Minibinder design against a Bacillales ABC transporter domain-containing protein

Target sequence: MKLNNYSLKVKNKQLVDNCDLNFYLGQINHIVGKNGVGKSLLAKDFLLNNSGNIPKSISQNVTLISSSSNIPNDITKDFLLSLLKSKFENNRQTFDKIYNILNIEAIPSNVLLKNLSDGQKQKLKLLSFLLEDHDLIILDEVTNALDKKTVNEIYEFLNDFIQSHQTKTIINITHNLSDLSALPGKYFIFKDLQIEEYQSKEEVINDYINL

Starting binder sequence: NDDDEFEKAYEEAQEKLEELMRKLAKAYKKVKKKGSDPAVIKKAKEIMIAILNLFKRLDLFKNDKDNKEEIKDIFKNFIKDVVDFIIFLLRSME

The predicted pose of the binder on its target:
Amino acid sequence: MKLNNYSLKVKNKQLVDNCDLNFYLGQINHIVGKNGVGKSLLAKDFLLNNSGNIPKSISQNVTLISSSSNIPNDITKDFLLSLLKSKFENNRQTFDKIYNILNIEAIPSNVLLKNLSDGQKQKLKLLSFLLEDHDLIILDEVTNALDKKTVNEIYEFLNDFIQSHQTKTIINITHNLSDLSALPGKYFIFKDLQIEEYQSKEEVINDYINL
Amino acid sequence: NDDDEFEKAYEEAQEKLEELMRKLAKAYKKVKKKGSDPAVIKKAKEIMIAILNLFKRLDLFKNDKDNKEEIKDIFKNFIKDVVDFIIFLLRSME
């Protein structure tokens, strides 16, 4: 994905100024930045186009998954799965793959979603949103505040998913440097109104620590 | 102020969608068990899927003040249609 001269301004604060964005197909593109630099606003702009700088061909083909992404809480896992199977009946292979790799079977079937752990709910969110089958996937802090076992399951899933979906682009927006070690890909720093690519994760980590 | 008013409206919309999904899911289970018309079963699923889609979109609108009025109109009309259909389902079980 390429965007020339991208700018983002929110409530009179400039976040990105005239930046060329070049994200790689079939890769996980990590964007690292300090809290408060505008990472979540950047993620939302790709879908909402509040900047006016995102073409419809991109904004209509984006799935955004964030910590605030919603699914209904007053239904059971089995009921949610039945709705997803009905909505995405022509995408059953992807449903089965995500279901198996994230071990959705182990999540209690007859418990309301509001009574599930945050890790269990995050797995159901990933399933629900990734079935939309868009070409650009933006992950905004999707491993934040989860237990280590769940995080490792999500890492294994994301590595397998991108390998089997080479026509897709994943943007992983994170402040967690463990993501960079677990998920090989491309590395960018969001700082100084720019999003700049680095040659290696070591260079990104070194510069990020000094921010 | 306007941000506080919008946040309250967002929370009320989210609570209403939860209520509608819960009520429709209960009515759907009863209607499906009773062996109702396949067309009614299909429409109930379509509405529950539309509620699911609104849950996904509602988070995106939390900070989208510029589209507030358009969002309100779409949401109001959808809520009315869902309530009317729930009433229809409940009457069909009598």

All complexes here are computer models, and the binding outcomes drawn from them are predictions, not measurements.

The first mutant changes Met48 to Ile and Lys56 to Glu in the binder's second helix. Met48 rests on target Phe79 and Leu83, while Lys56 lies against target Phe129 and forms a salt bridge with target Glu132. Predicted affinity is far lower than for the starting design, which remains the current lead. No reliable pose emerges. Placing a negative charge near target Glu132 is a plausible cause, though Ile48 may also contribute.

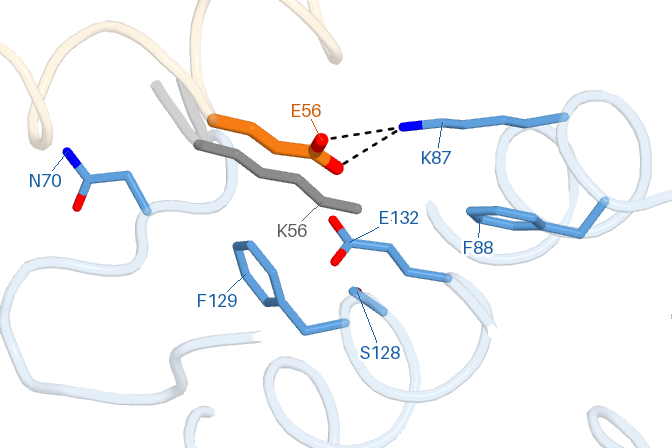
Lys56 to Glu near target Lys87, Phe129 and Glu132, with the old side chain gray, the new one orange and target residues blue. Throughout, dashed lines are the polar contacts of just the one model drawn; the description keeps to bonds found in a majority of the models.

Phe55 to Met replaces a ring that sits on Asn70 and Pro72 in a target loop. This mutant is predicted to lose affinity and is set aside. Met55 keeps Pro72 but leaves Asn70, which gains a hydrogen bond from binder Gln14. The slender, flexible chain probably covers the loop less well.

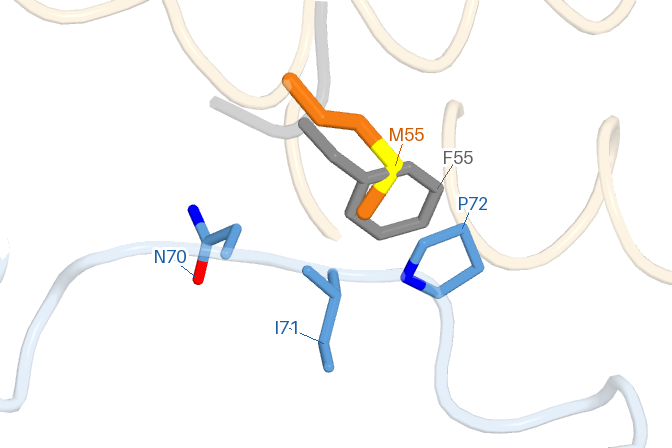
Phe55 to Met beside target Asn70, Ile71 and Pro72.

Gln14 to Tyr and Phe55 to Ile approach that loop from both helices. Gln14 only grazes target Asn70, while Phe55 covers it and target Pro72. Owing to these replacements, the modeled complex strengthens, and the mutant becomes the current lead. Tyr14 lies against Asn70, and Ile55 adds target Ile71 to the old contacts. An aromatic ring and a branched hydrophobic side chain seem to enclose the loop better, although their separate effects are unknown.

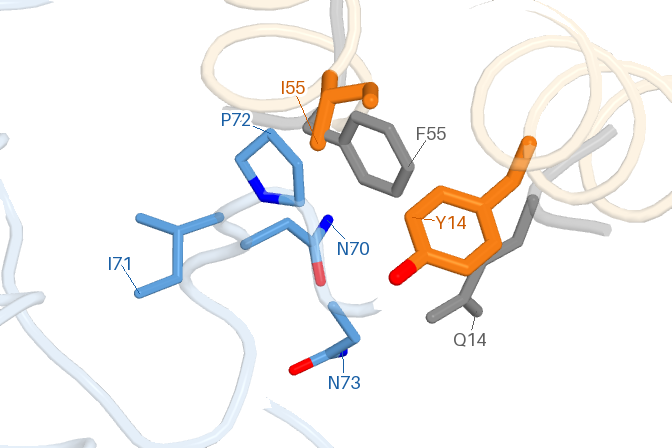
Gln14 to Tyr and Phe55 to Ile around target residues Asn70 to Asn73.

Met21 to Ser alters a first-helix residue that touches target Pro72 and Leu83. Once it is made, the binder is expected to grip far more loosely than the current lead, which stays. The model finds no dependable pose. Small, polar serine likely leaves a gap between hydrophobic surfaces.

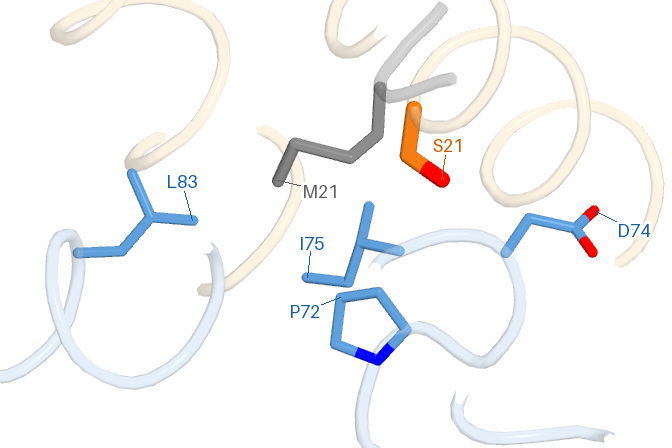
Met21 to Ser near target Pro72, Ile75 and Leu83.

The next mutant combines Met21 to Leu, Ala25 to Gly, Lys29 to Ser and Lys56 to Arg. Met21 touches target Pro72 and Leu83, Ala25 and Lys29 touch target Phe79, and Lys56 reaches target Ser128, Phe129 and Glu132. The mutant probably binds worse, by prediction, and is dropped. Arg56 preserves the lysine's contacts, and Leu21 meets target Pro72, Ile75 and Phe79. However, Gly25, Ser29 and the unchanged binder Tyr28 all largely lose Phe79, so uncovering that ring may be the cost.

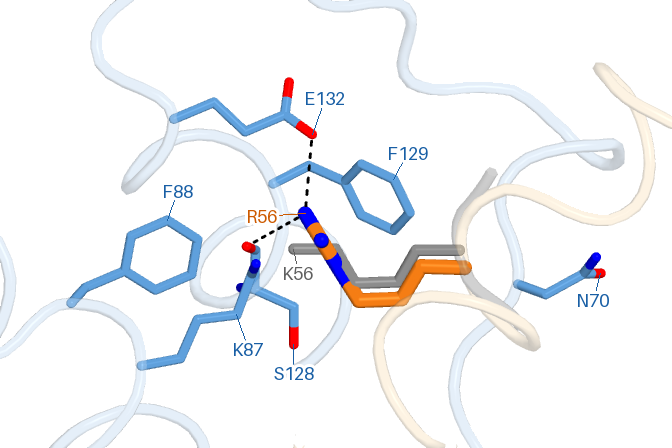
Lys56 to Arg near target Ser128, Phe129 and Glu132.

Lys29 to Thr shortens one of the side chains on target Phe79. Predicted affinity is similar to that of the current lead, which is kept. Thr29 hardly reaches the ring, suggesting that this contact alone matters little.

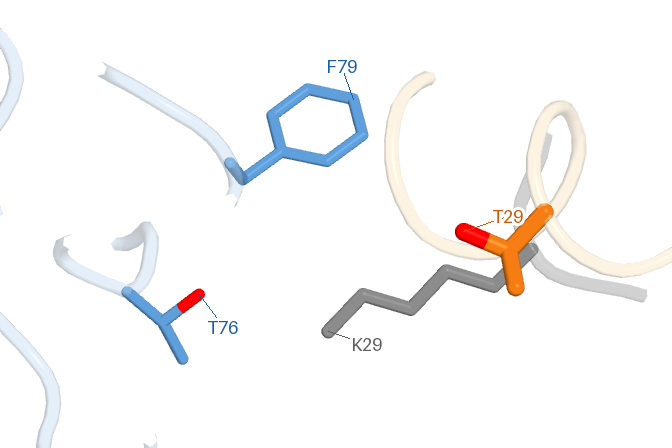
Lys29 to Thr beside target Thr76 and Phe79.

Arg22 to Tyr replaces a residue that lies against target Asp74 and forms a salt bridge with it. The mutant loses affinity in the model and is not kept. Tyr22 still touches Asp74, but a neutral ring cannot pair with its charge, which likely explains the loss.

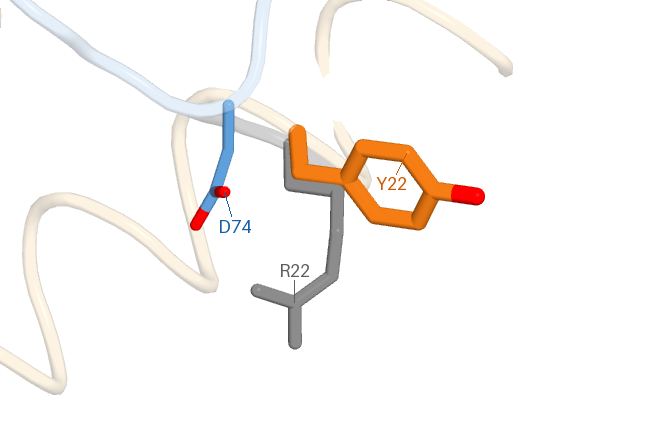
Arg22 to Tyr opposite target Asp74.

Glu18 to Val comes with Met48 to Phe. Glu18 touches target Pro72 and Asn73 and hydrogen-bonds to the latter's backbone, while Met48 rests on target Phe79 and Leu83. With these replacements the predicted complex weakens greatly, so the current lead stands. No trustworthy pose is available to inspect. Valine cannot make the side-chain hydrogen bond and phenylalanine may crowd its neighbors, so either could be responsible.

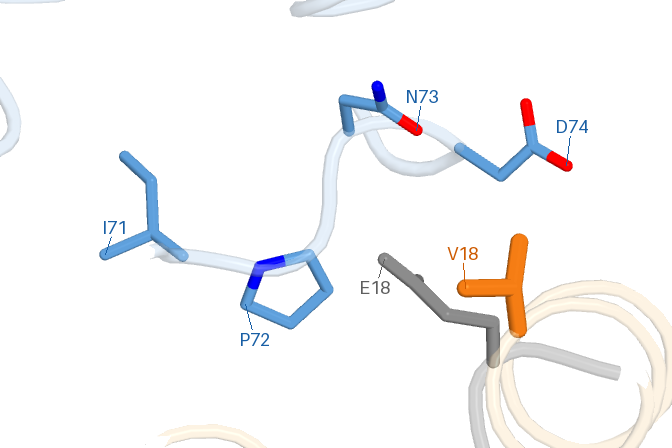
Glu18 to Val near target Pro72, Asn73 and Asp74.

Glu18 to Asn is made alone. Besides its contacts with target Pro72 and Asn73, the glutamate holds a negative charge close to target Asp74. After this replacement the binder is expected to grip more tightly, and the mutant becomes the current lead. Asn18 keeps the hydrogen bond to the Asn73 backbone, while binder Tyr14 now touches Asn73 and bonds to the backbone of target Ile71. Removing the repulsion while keeping a polar group is the likely benefit.

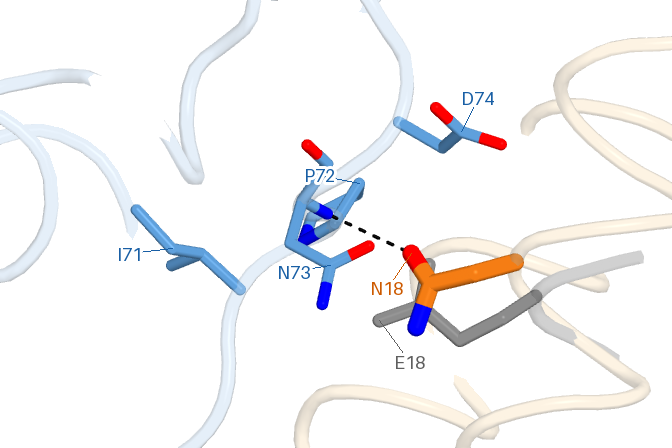
Glu18 to Asn beside target residues Ile71 to Asp74.

Met21 to Ala trims a side chain that now rests on target Leu83. The prediction is that this mutant probably binds worse, and it is discarded. Ala21 only brushes target Ile75. Taken with the serine result, this suggests that the position needs hydrophobic bulk.

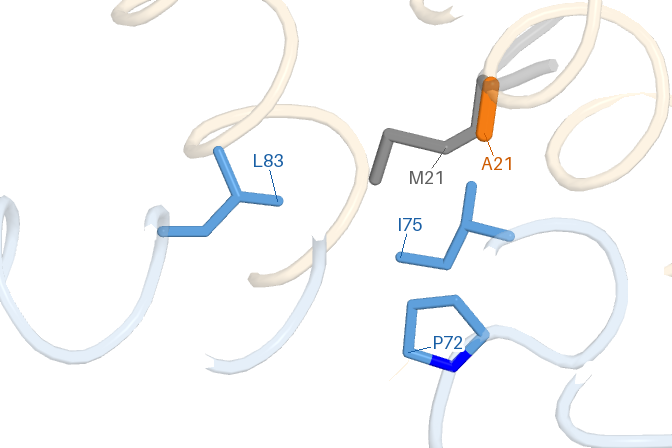
Met21 to Ala near target Pro72, Ile75 and Leu83.

Lys65 to Leu changes a binder loop residue with no lasting target contact. Computed affinity is similar, and the current lead is retained. Leu65 merely skims target Lys11, apparently too peripheral to matter.

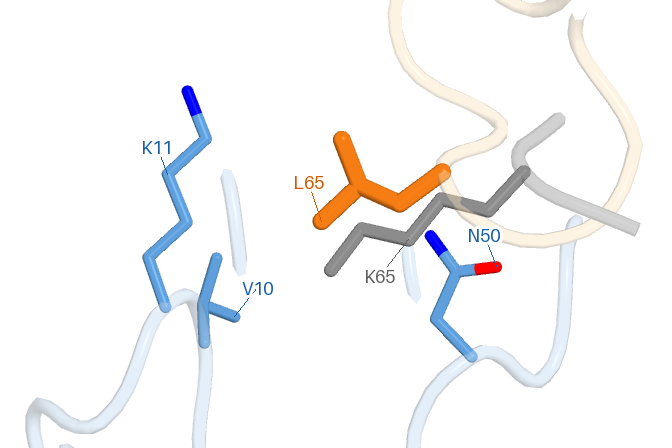
Lys65 to Leu near target Val10, Lys11 and Asn50.

Lys43 to Asp accompanies Met48 to Leu. Lys43 makes no stable target contact, whereas Met48 lies on target Phe79 and Leu83. The mutant is predicted to keep its affinity and does not displace the current lead. Asp43 also stays clear of the target, and Leu48 preserves the methionine's contacts, so leucine appears an adequate substitute.

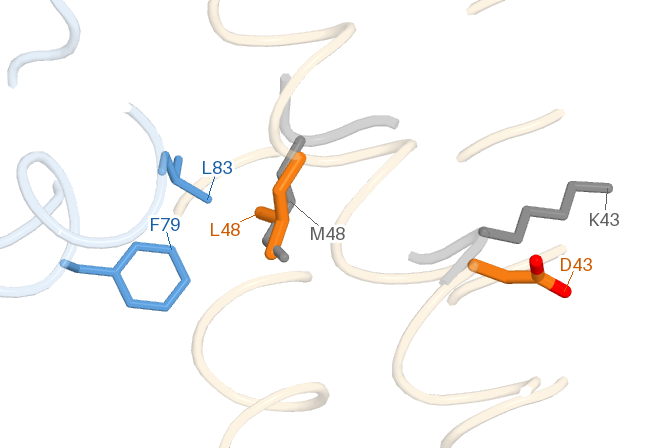
Met48 to Leu and Lys43 to Asp, with target Phe79 and Leu83.

Ile55 to Thr is paired with Leu58 to His. Ile55 covers target Asn70, Ile71 and Pro72, and Leu58 just brushes Asn70. As a result the modeled complex weakens sharply, and neither replacement is kept. Thr55 touches the same residues and His58 remains marginal, but binder Tyr14 loses target Ile71 and Asn73 and bonds to Asn70 instead. Added polarity may unsettle the packing around the loop, although the contacts do not fully explain so large a drop.

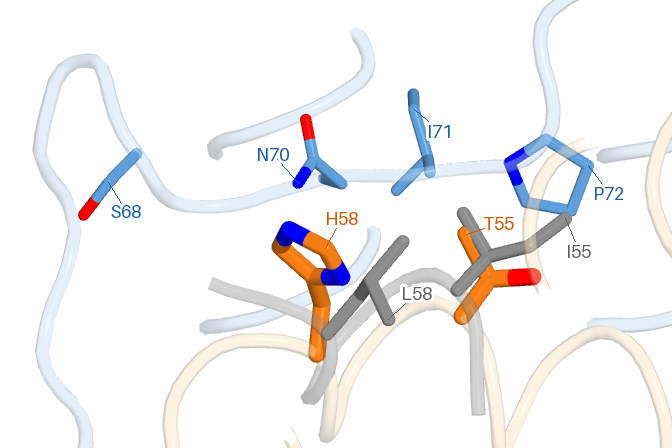
Ile55 to Thr and Leu58 to His near target Ser68, Asn70, Ile71 and Pro72.

Leu52 to Ile, Ile55 to Leu, Leu58 to Ile and Asp59 to Val all lie along the second helix. Leu52 touches target Pro72, Ile55 covers target Asn70 to Pro72, Leu58 grazes Asn70, and Asp59 hydrogen-bonds to target Ser68. Once they are made, the binder is expected to grip more loosely than the current lead, which stays. Ile52 gains target Leu83 and Ile58 remains marginal, but Val59 gives up the Ser68 bond, and both Leu55 and binder Tyr14 lose target Ile71. A poorer fit to the loop is plausible, though no single replacement can be blamed.

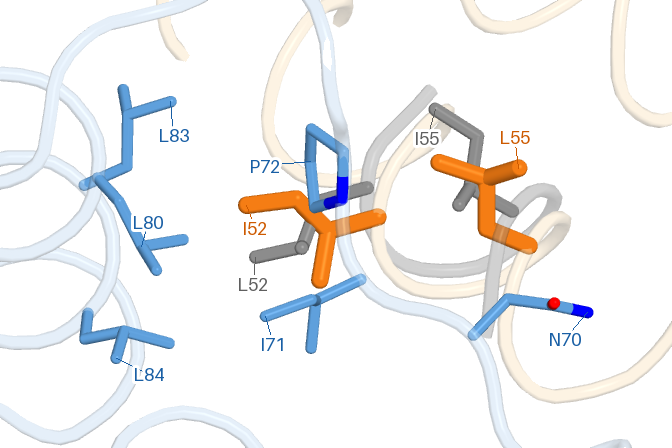
Ile55 to Leu and Leu52 to Ile near target Asn70, Ile71, Pro72 and Leu83.

Another mutant carries Glu7 to Gln, Ala25 to Gly, Asn53 to Asp and Asp59 to Gly. Glu7 has no regular target contact, Ala25 touches target Phe79, and Asn53 and Asp59 hydrogen-bond to target Lys87 and Ser68 respectively. Predicted binding is probably about equal, leaving the current lead in place. Gln7 stays free and Gly25 nearly loses Phe79, but Asp53 forms a salt bridge with Lys87 and Gly59 bonds to Ser68 through its own backbone. Binder Asp64 also pairs with target Lys44, so gains and losses may cancel.

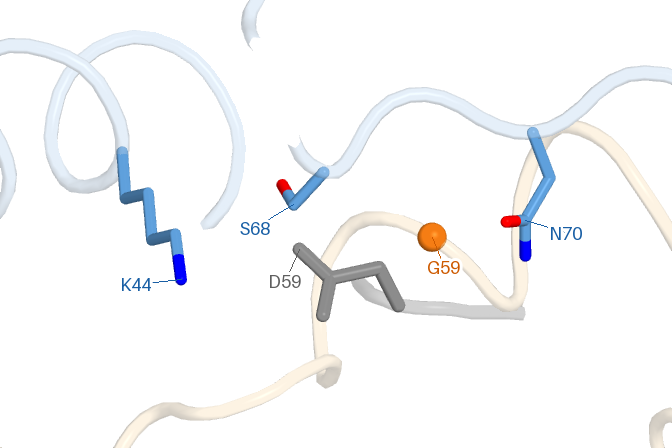
Asp59 to Gly near target Lys44, Ser68 and Asn70.

Lys45 to Phe, Met48 to Leu, Asn53 to Asp and Leu60 to Val are made together. The old residues all meet target helices: Lys45 at Ser86, Met48 at Phe79 and Leu83, Asn53 at Lys87, and Leu60 at Leu47. Predicted affinity is higher, and this mutant becomes the current lead. Phe45 covers target Leu83 as well as Ser86, Leu48 keeps Phe79, Asp53 makes a salt bridge with Lys87, and Val60 touches both Leu47 and Leu48 of the target. Broader hydrophobic contact and the charge pair likely help, but none of these replacements is tested alone.

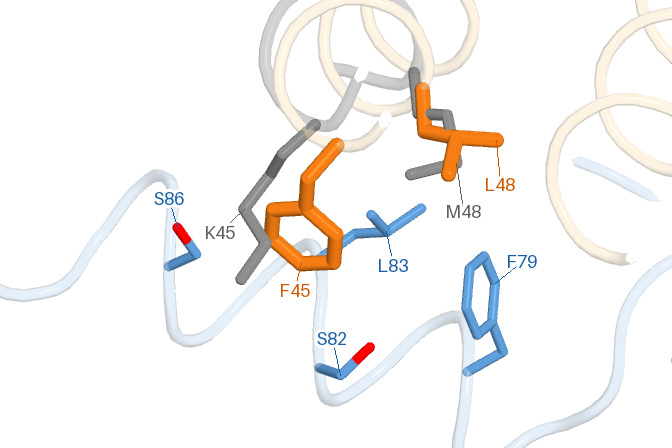
Lys45 to Phe and Met48 to Leu against target Phe79, Ser82, Leu83 and Ser86.

Asn63 to Pro changes a second-helix residue that rests on target Leu48. The mutant is predicted to lose affinity and is not adopted. Pro63 makes no lasting target contact, and binder Asp59 loses its hydrogen bond to target Ser68. Proline lacks a backbone NH and may distort the end of the helix.

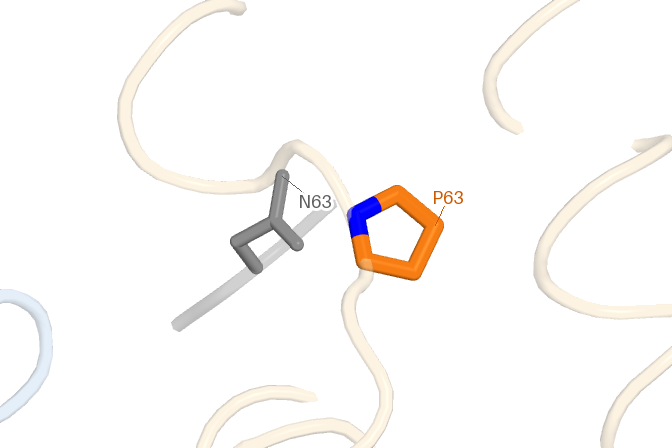
Asn63 to Pro, with the old binder laid onto the new pose and no target residue close enough to draw.

The best design overall carries Gln14 to Tyr, Glu18 to Asn, Lys45 to Phe, Met48 to Leu, Asn53 to Asp, Phe55 to Ile and Leu60 to Val. It is predicted to bind far better than the starting design, with a confidently modeled interface.

Final binder sequence: NDDDEFEKAYEEAYEKLNELMRKLAKAYKKVKKKGSDPAVIKKAFEILIAILDLIKRLDVFKNDKDNKEEIKDIFKNFIKDVVDFIIFLLRSME

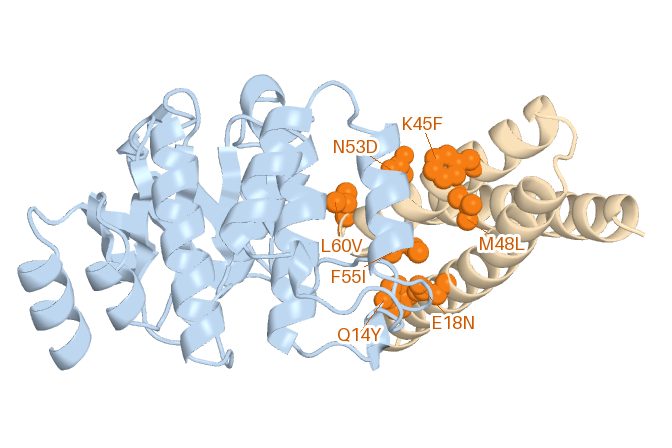
The whole final complex, with the target pale blue, the binder pale orange and side chains that differ from the start as orange spheres.

Against the target loop from Asn70 to Asn73, the predictions favor the binder's Tyr14 and Ile55 together, with a neutral hydrogen-bonding side chain such as Asn18 beside them. They favor hydrophobic cover for target Pro72, Ile75, Phe79 and Leu83, supplied by binder Met21, Phe45, Leu48, Ile49 and Leu52, with Ala25 and Tyr28 also on Phe79. Binder Val60 and Asn63 cover the patch at target Leu47 and Leu48, and binder Asp59 bonds to target Ser68. Charges are best matched, with binder Arg22 opposite target Asp74, binder Asp53 opposite target Lys87 and binder Lys56 opposite target Glu132.

Binder positions 29, 43 and 65 appear tolerant. The predictions disfavor small residues at 21, a negative charge at 18, losing the positive charge at 22, methionine at 55 and proline at 63. Polar residues at 55 and 58, an acid at 56, valine at 18, and isoleucine or phenylalanine at 48 also look risky, though each was seen only alongside another replacement.